Engineer: An aromatic phenylalanine sits beside a leucine on a strand at one edge of this site, with helices lining much of the rest. The target is a putative pre-16S rRNA nuclease from Kiritimatiellota, possibly just one domain of it.

Its sequence is: MGRILGIDHGDVRIGIAMSDETAFLASPLTTVLNGKAAADEIAALVQEHNVETIVIGLPLNMDGSAGPATEKVRRFSKKLASKTDVPIVESDERLTTVTAHYNLREAGLDGKKRKGVVDMAAAQVILQDWLDAQP

The starting design, a 67-residue minibinder, is: MSRAEALELARRIYRELMGEDEEEEEEEEEDSDRGLMRRVFIANLARRILKNGGRRYEEYLRRRLAR

Predicted starting complex, target first:
Amino acid sequence: MGRILGIDHGDVRIGIAMSDETAFLASPLTTVLNGKAAADEIAALVQEHNVETIVIGLPLNMDGSAGPATEKVRRFSKKLASKTDVPIVESDERLTTVTAHYNLREAGLDGKKRKGVVDMAAAQVILQDWLDAQP
Amino acid sequence: MSRAEALELARRIYRELMGEDEEEEEEEEEDSDRGLMRRVFIANLARRILKNGGRRYEEYLRRRLAR
């Protein structure tokens, strides 16, 4: 298994995490602004690091239905898929470490500078949970 | 394995993954985005080591050091 890229898509910022080349551990990588260049920037990271799979968190409503945040993520996934041949897997955030994600954000992540770190840490959690679930 | 042991293993893995030496880690501690990311990574990994047991992570580190 090769490198896997994890994405936490937000309205303002997108958190990025990356696995090692054996797809065992996820680490935070960077944050990108969610603007018109975001998909291009992520596609460049995919090529730069020879990523084989992209995992993006899918924020479903607790009853399993799609909501506005879900539709934003799916729209972004479609745009990203037009810029890379690497498969994009949607990971259900309801069943991952959502509590850990919120705890990291609440545990002293104040100020504008720290918000980018929160986004990367959330992406790390999303990716690591997906990796732990693989055989 | 104790929490202290899990934290130490997580720190060793972080250093290997990021390619940082100990001096560079200390200088960037606390007041930078890199320092915060380091602390978040180490805390999260230590929690997983405690949850899943340390053997897999020790073996992972051993394999990386042998490269």

Analyst: The structures and binding effects here all come from computation, not measurement. Each mutation is in the binder, and each mutant is compared with the template, the best design so far.

Engineer: Glutamate 30 lies in a loop, with no steady target contact. Briefly: glutamate 30 to threonine and binding?

Analyst: No predicted effect. Threonine makes no steady contact either, so the lost charge probably had little to do at the interface.

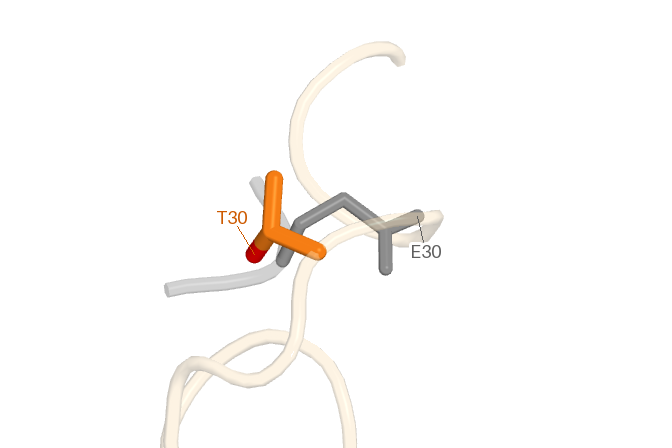
Glutamate 30 to threonine, with the old side chain gray and the new one orange; target residues, blue in these close-ups, are too distant to appear. The close-ups each come from a single predicted structure, whose polar contacts are dashed; only those that persist from model to model count as bonds in the text.

Engineer: Tyr60, on helix 4, lies against the target's Asp20, Phe24 and Leu25 and hydrogen-bonds to Asp20. Gain, loss or no change from tyrosine 60 to valine?

Analyst: A predicted loss. The mutant has no reliable placement on the target. Valine is probably too short to cover the surface that the ring covers.

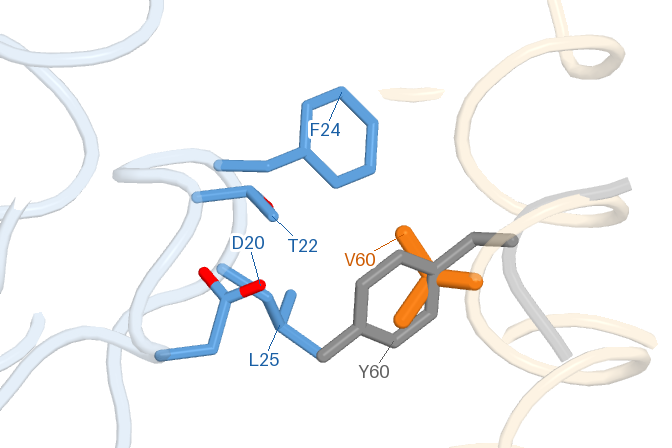
Tyrosine 60 to valine, with the target's Asp20, Thr22, Phe24 and Leu25.

Engineer: Leu36, on helix 3, touches the target's Leu109, Arg114 and Val117. Does leucine 36 to isoleucine sacrifice binding strength?

Analyst: No, predicted strength is preserved. Isoleucine keeps the same partners, suggesting that this patch accepts either shape of hydrophobic side chain.

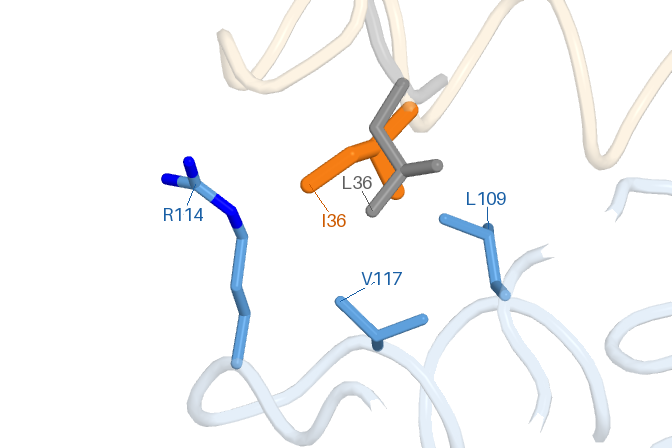
Leucine 36 to isoleucine, with the target's Leu109, Arg114 and Val117.

Engineer: Phe41 rests on the target's Ser27. Briefly: phenylalanine 41 to alanine and binding?

Analyst: No real effect is expected. Alanine touches the target's Pro28 and has a backbone hydrogen bond with Gln124, while binder Asp31 pairs with target Arg114. Either the ring contributes little or the new contacts compensate.

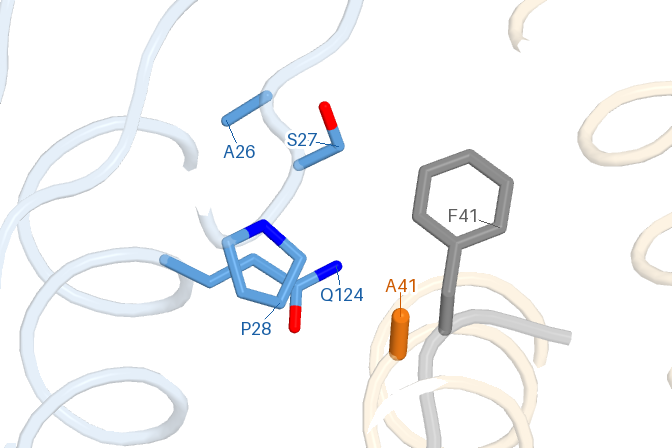
Phenylalanine 41 to alanine, with the target's Ala26, Ser27, Pro28 and Gln124.

Engineer: Asp33 sits against the target's Val117. Gain, loss or no change from aspartate 33 to glutamate?

Analyst: No change in the prediction. The longer acid meets the target's Met120 instead, apparently trading one modest contact for another.

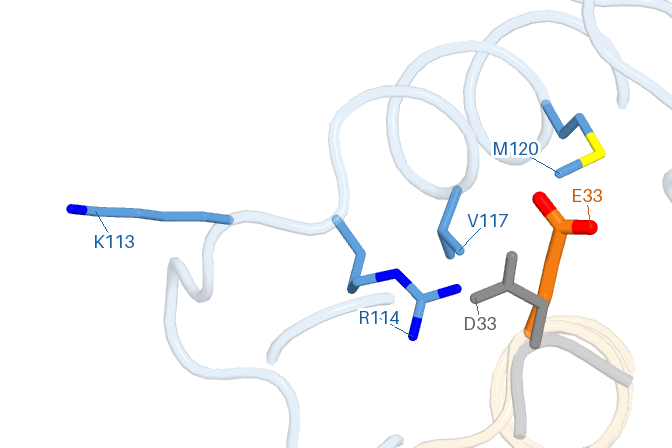
Aspartate 33 to glutamate, with the target's Lys113, Arg114, Val117 and Met120.

Engineer: Tyr57, on helix 4, covers the target's Phe24 and Leu25. Does tyrosine 57 to threonine sacrifice binding strength?

Analyst: Yes, predicted strength falls, and the binding arrangement becomes uncertain. Small, polar threonine is likely a poor substitute for a broad ring against this hydrophobic pair.

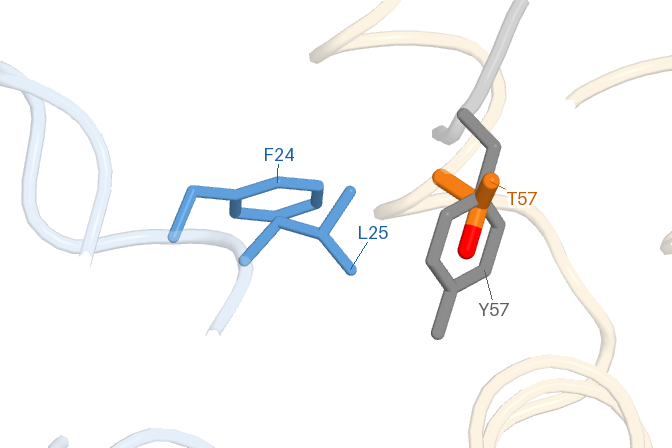
Tyrosine 57 to threonine, with the target's Phe24 and Leu25.

Engineer: Met18, on helix 1, has no lasting contact with the target. Briefly: methionine 18 to leucine and binding?

Analyst: No computed effect to speak of. Leucine reaches the target's Ser27, but brushing a small polar residue probably buries little hydrophobic surface.

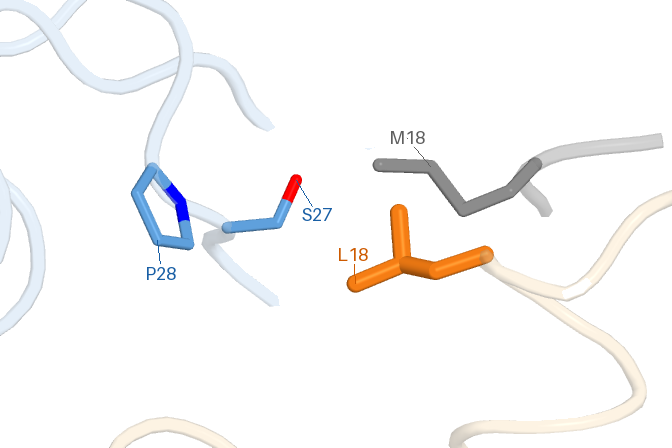
Methionine 18 to leucine, with the target's Ser27 and Pro28.

Engineer: Back to Tyr60, with its ring on the target's Phe24 and Leu25 and its hydrogen bond to Asp20. Gain, loss or no change from tyrosine 60 to phenylalanine?

Analyst: No change is predicted. Phenylalanine loses the hydrogen bond but lies against the same residues. Set beside the valine mutant, this suggests that the ring matters and the hydroxyl is dispensable.

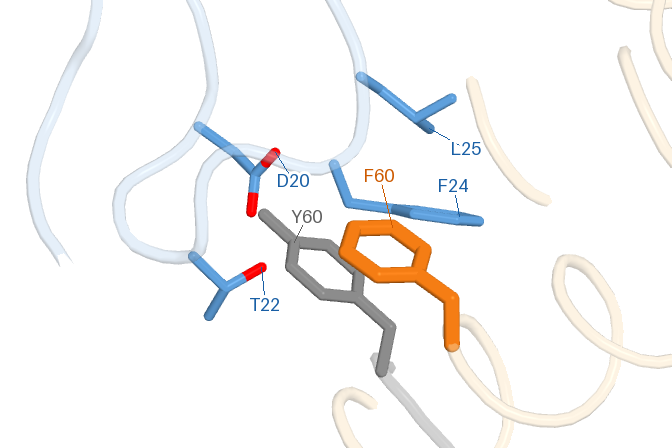
Tyrosine 60 to phenylalanine, with the target's Asp20, Thr22, Phe24 and Leu25.

Engineer: The template still has Met18, without a steady partner. Does methionine 18 to isoleucine sacrifice binding strength?

Analyst: No, modelled strength holds. Isoleucine finds no steady partner either. With methionine, leucine and isoleucine all comparable, this position seems peripheral.

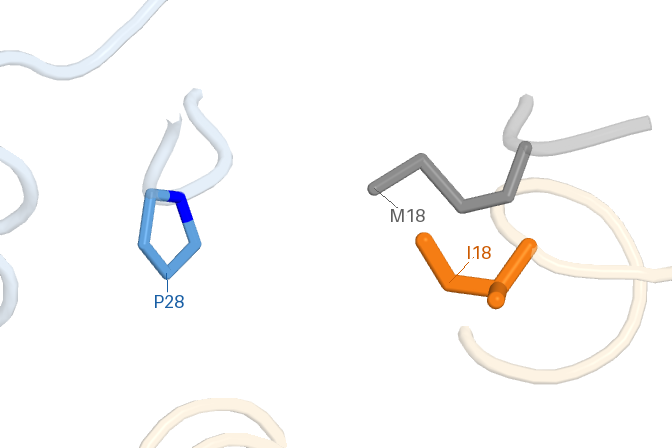
Methionine 18 to isoleucine, with the target's Pro28.

Engineer: Met37, on helix 3, contacts the target's Pro28, Val117 and Met120. Briefly: methionine 37 to isoleucine and binding?

Analyst: Essentially no predicted effect. Isoleucine keeps Pro28 and Met120 and lets go of Val117, so that contact appears expendable. The starting design remains the template.

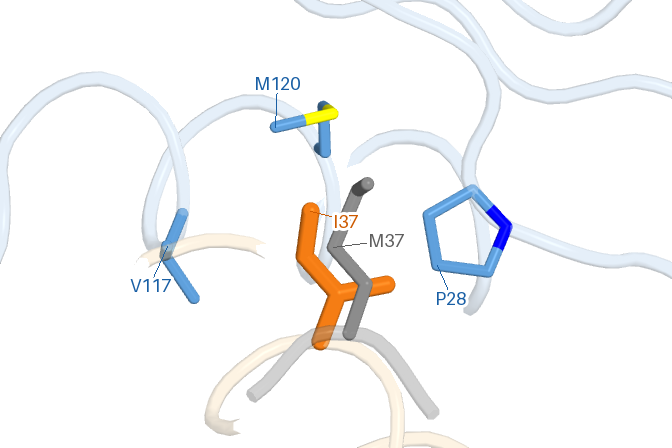
Methionine 37 to isoleucine, with the target's Pro28, Val117 and Met120.

Engineer: Asn44, also on helix 3, only grazes the target's Gln124 and Val125. Gain, loss or no change from asparagine 44 to leucine?

Analyst: A predicted gain, and this mutant becomes the template. Leucine settles against the target's Asn103 and Val125. A nonpolar side chain probably suits the valine better than an amide, which gives up hydrogen bonds to water when buried.

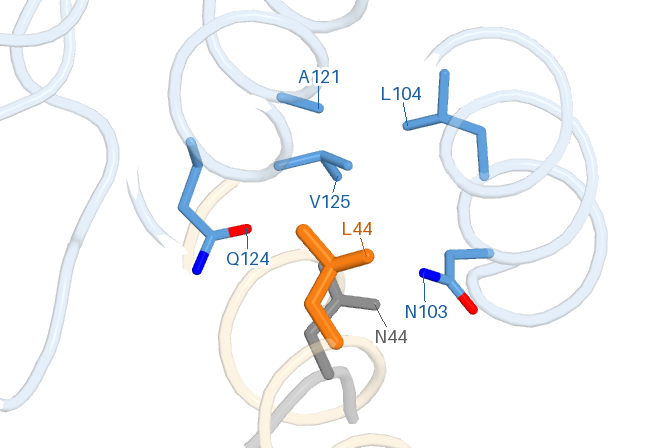
Asparagine 44 to leucine, with the target's Asn103, Leu104, Ala121, Gln124 and Val125.

Engineer: In this template, Met37 still lies on the target's Pro28, Val117 and Met120. Does methionine 37 to lysine sacrifice binding strength?

Analyst: No, predicted strength improves greatly, and Lys37 joins Leu44 in the template. Lysine keeps Pro28 and Met120, adds the target's Leu29 and hydrogen-bonds to that residue's backbone. Binder Val40 also gains contact with target Pro28 and Ala121. Lysine's carbon chain likely does the packing that methionine or isoleucine can do, while its amino tip supplies a bond neither can make.

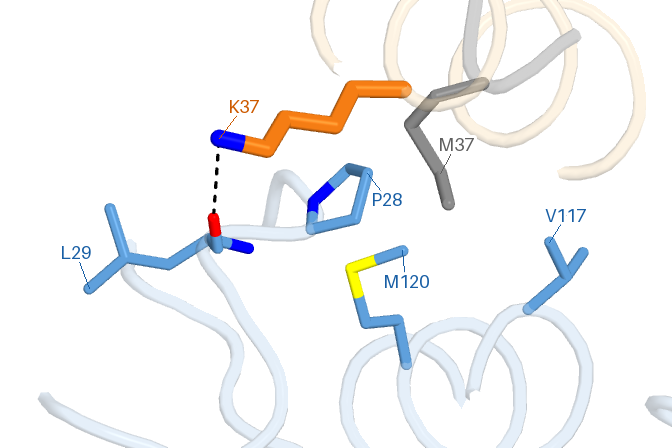
Methionine 37 to lysine, with the target's Pro28, Leu29, Val117 and Met120.

Engineer: Leu44 now nestles among the target's Asn103, Ala121, Gln124 and Val125. Briefly: leucine 44 to methionine and binding?

Analyst: No appreciable effect is computed, so leucine stays. Methionine shifts to the target's Gln124 and Gln128. The position seems to favor nonpolar bulk over asparagine without demanding one exact shape.

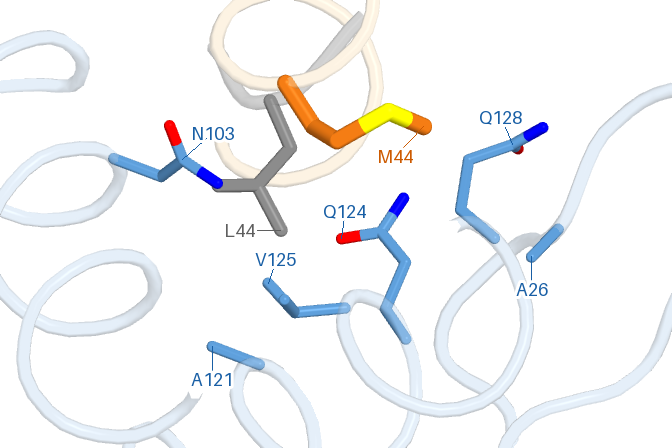
Leucine 44 to methionine, with the target's Asn103, Ala121, Gln124, Val125 and Gln128.

Engineer: Arg48 leans on the target's Gln128 and forms salt bridges with Asp129 and Asp132. Gain, loss or no change from arginine 48 to glutamate?

Analyst: A large predicted loss. Glutamate still touches Gln128, but puts negative charge beside both aspartates, presumably turning attraction into repulsion. Binder Lys51 and Asn52 pick up bonds to those aspartates without rescuing the mutant.

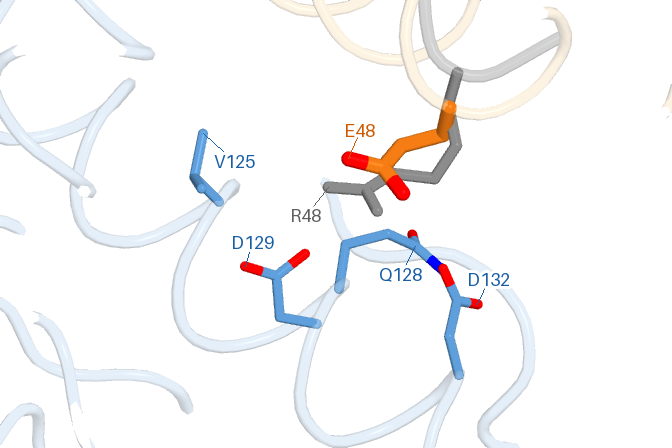
Arginine 48 to glutamate, with the target's Val125, Gln128, Asp129 and Asp132.

Engineer: Val40 faces the target's Pro28, Leu104 and Ala121. Does valine 40 to leucine sacrifice binding strength?

Analyst: No, strength is predicted to improve, and Leu40 enters the template. It keeps those partners and extends to the target's Leu109, which binder Leu36 also regains. The longer side chain probably fills this hydrophobic hollow more completely.

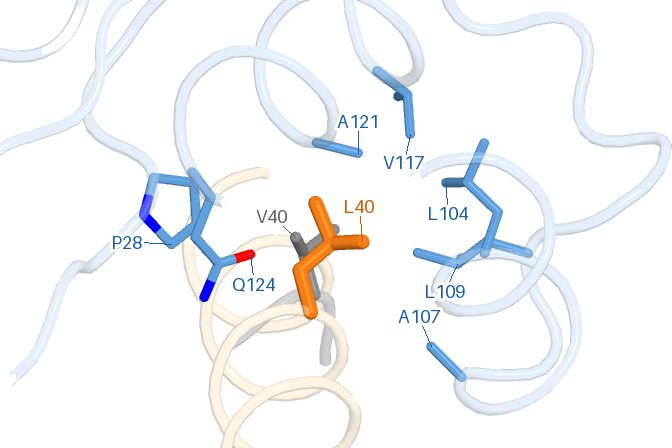
Valine 40 to leucine, with the target's Pro28, Leu104, Leu109 and Ala121.

Engineer: Arg47 lies along the target's Tyr102. Briefly: arginine 47 to asparagine and binding?

Analyst: It impairs predicted binding. Asparagine hydrogen-bonds to the target's Asn103 but leaves Tyr102, and binder Lys37, Phe41 and Ala43 each lose some contact. A long arginine against the aromatic ring seems worth more than the new bond.

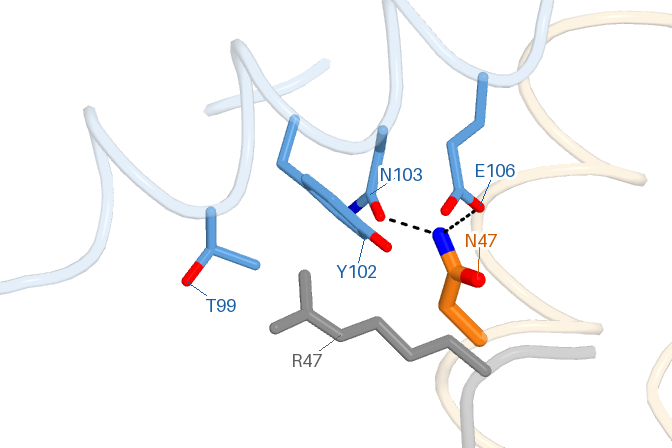
Arginine 47 to asparagine, with the target's Thr99, Tyr102, Asn103 and Glu106.

Engineer: Ile13, on helix 1, is only just in touch with the target's Leu25. Gain, loss or no change from isoleucine 13 to valine?

Analyst: A large loss in the prediction. Valine actually sits against Leu25, so the local contacts don't explain it. Farther away, binder Asp31 loses its salt bridge to target Lys112, and binder Leu36 slips from Leu109 to Val117. Ile13 may help the binder's helices fit together, but that is conjecture.

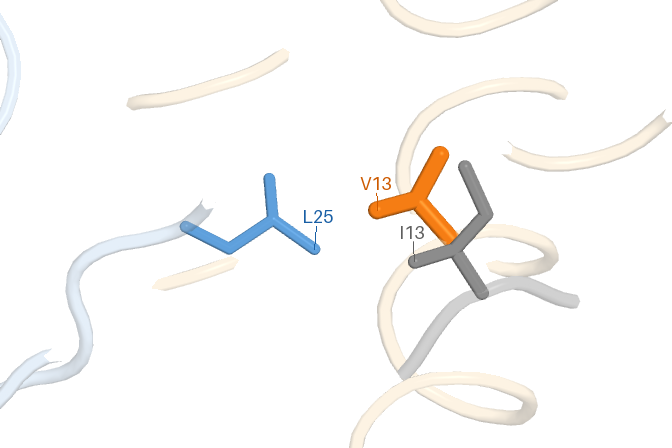
Isoleucine 13 to valine, with the target's Leu25.

Engineer: Arg39 rests on the target's Ala107 and Leu109, near the like charge of Lys112. Does arginine 39 to asparagine sacrifice binding strength?

Analyst: Yes, predicted strength drops sharply. Asparagine removes the like charge but touches only Leu109, and binder Lys37 loses target Pro28. Arginine's long stem may provide packing that outweighs any repulsion from Lys112.

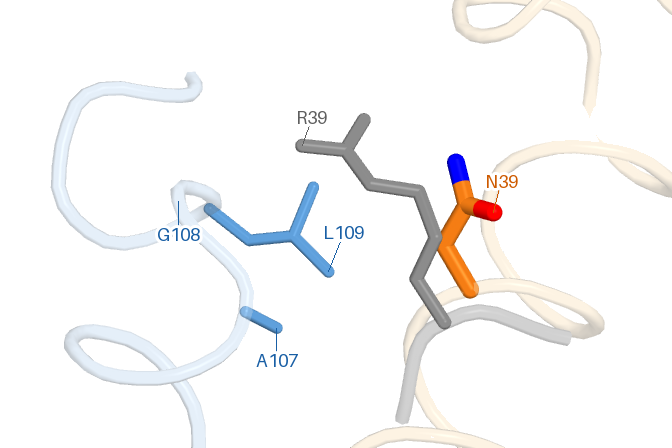
Arginine 39 to asparagine, with the target's Ala107, Gly108 and Leu109.

Engineer: Leu45 contacts the target's Leu25. Briefly: leucine 45 to valine and binding?

Analyst: No effect is predicted, and the template keeps leucine. Valine still reaches Leu25, so a smaller hydrophobic residue appears sufficient.

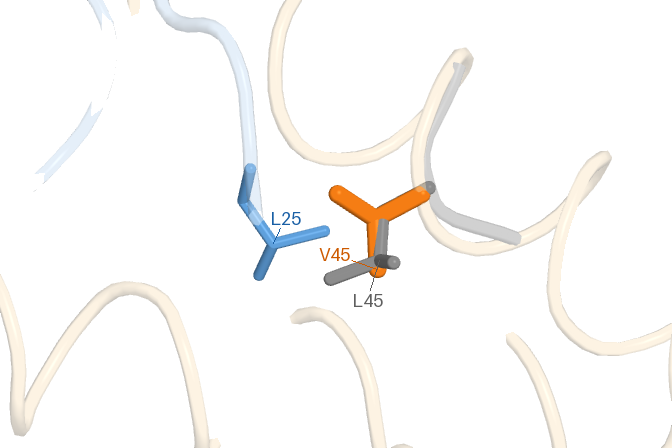
Leucine 45 to valine, with the target's Leu25.

Engineer: Which design comes out best overall?

Analyst: The one carrying asparagine 44 to leucine, methionine 37 to lysine and valine 40 to leucine, all on helix 3. It is predicted to bind far better than the start, and its interface is modelled with confidence.

Its sequence is: MSRAEALELARRIYRELMGEDEEEEEEEEEDSDRGLKRRLFIALLARRILKNGGRRYEEYLRRRLAR

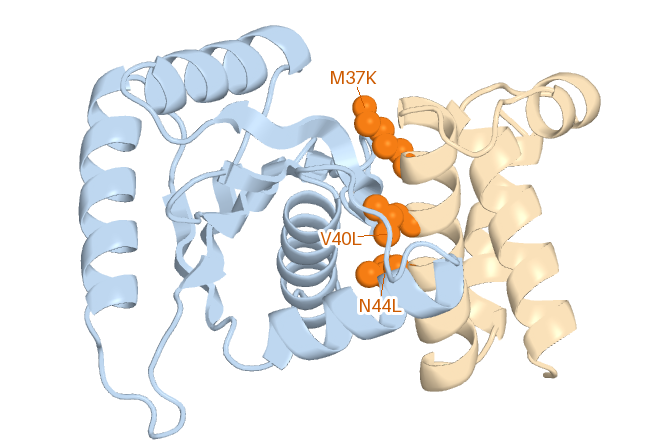
The whole final complex, with the target pale blue, the binder pale orange and the side chains that differ from the start as orange spheres.

Engineer: So what does this target want from a binder?

Analyst: Along helix 3, the predictions favor leucine at 40, among the target's Pro28, Leu104, Leu109 and Ala121, and leucine or methionine at 44, near Gln124. They favor lysine at 37, reaching the backbone of the target's Leu29, and arginines at 39, 47 and 48, facing its Ala107 and Leu109, its Tyr102, and its Asp129 and Asp132, respectively. On helix 4, they favor aromatic rings at 57 and 60 over the target's Phe24 and Leu25, with the hydroxyl at 60 optional.

Binder positions 18, 30, 33, 36, 41 and 45 tolerate the substitutions tried. The predictions argue against replacing the rings at 57 and 60 with small side chains, putting an acid at 48, shortening Arg39 or Arg47 to asparagine, and trimming Ile13 to valine, however marginal its target contact looks.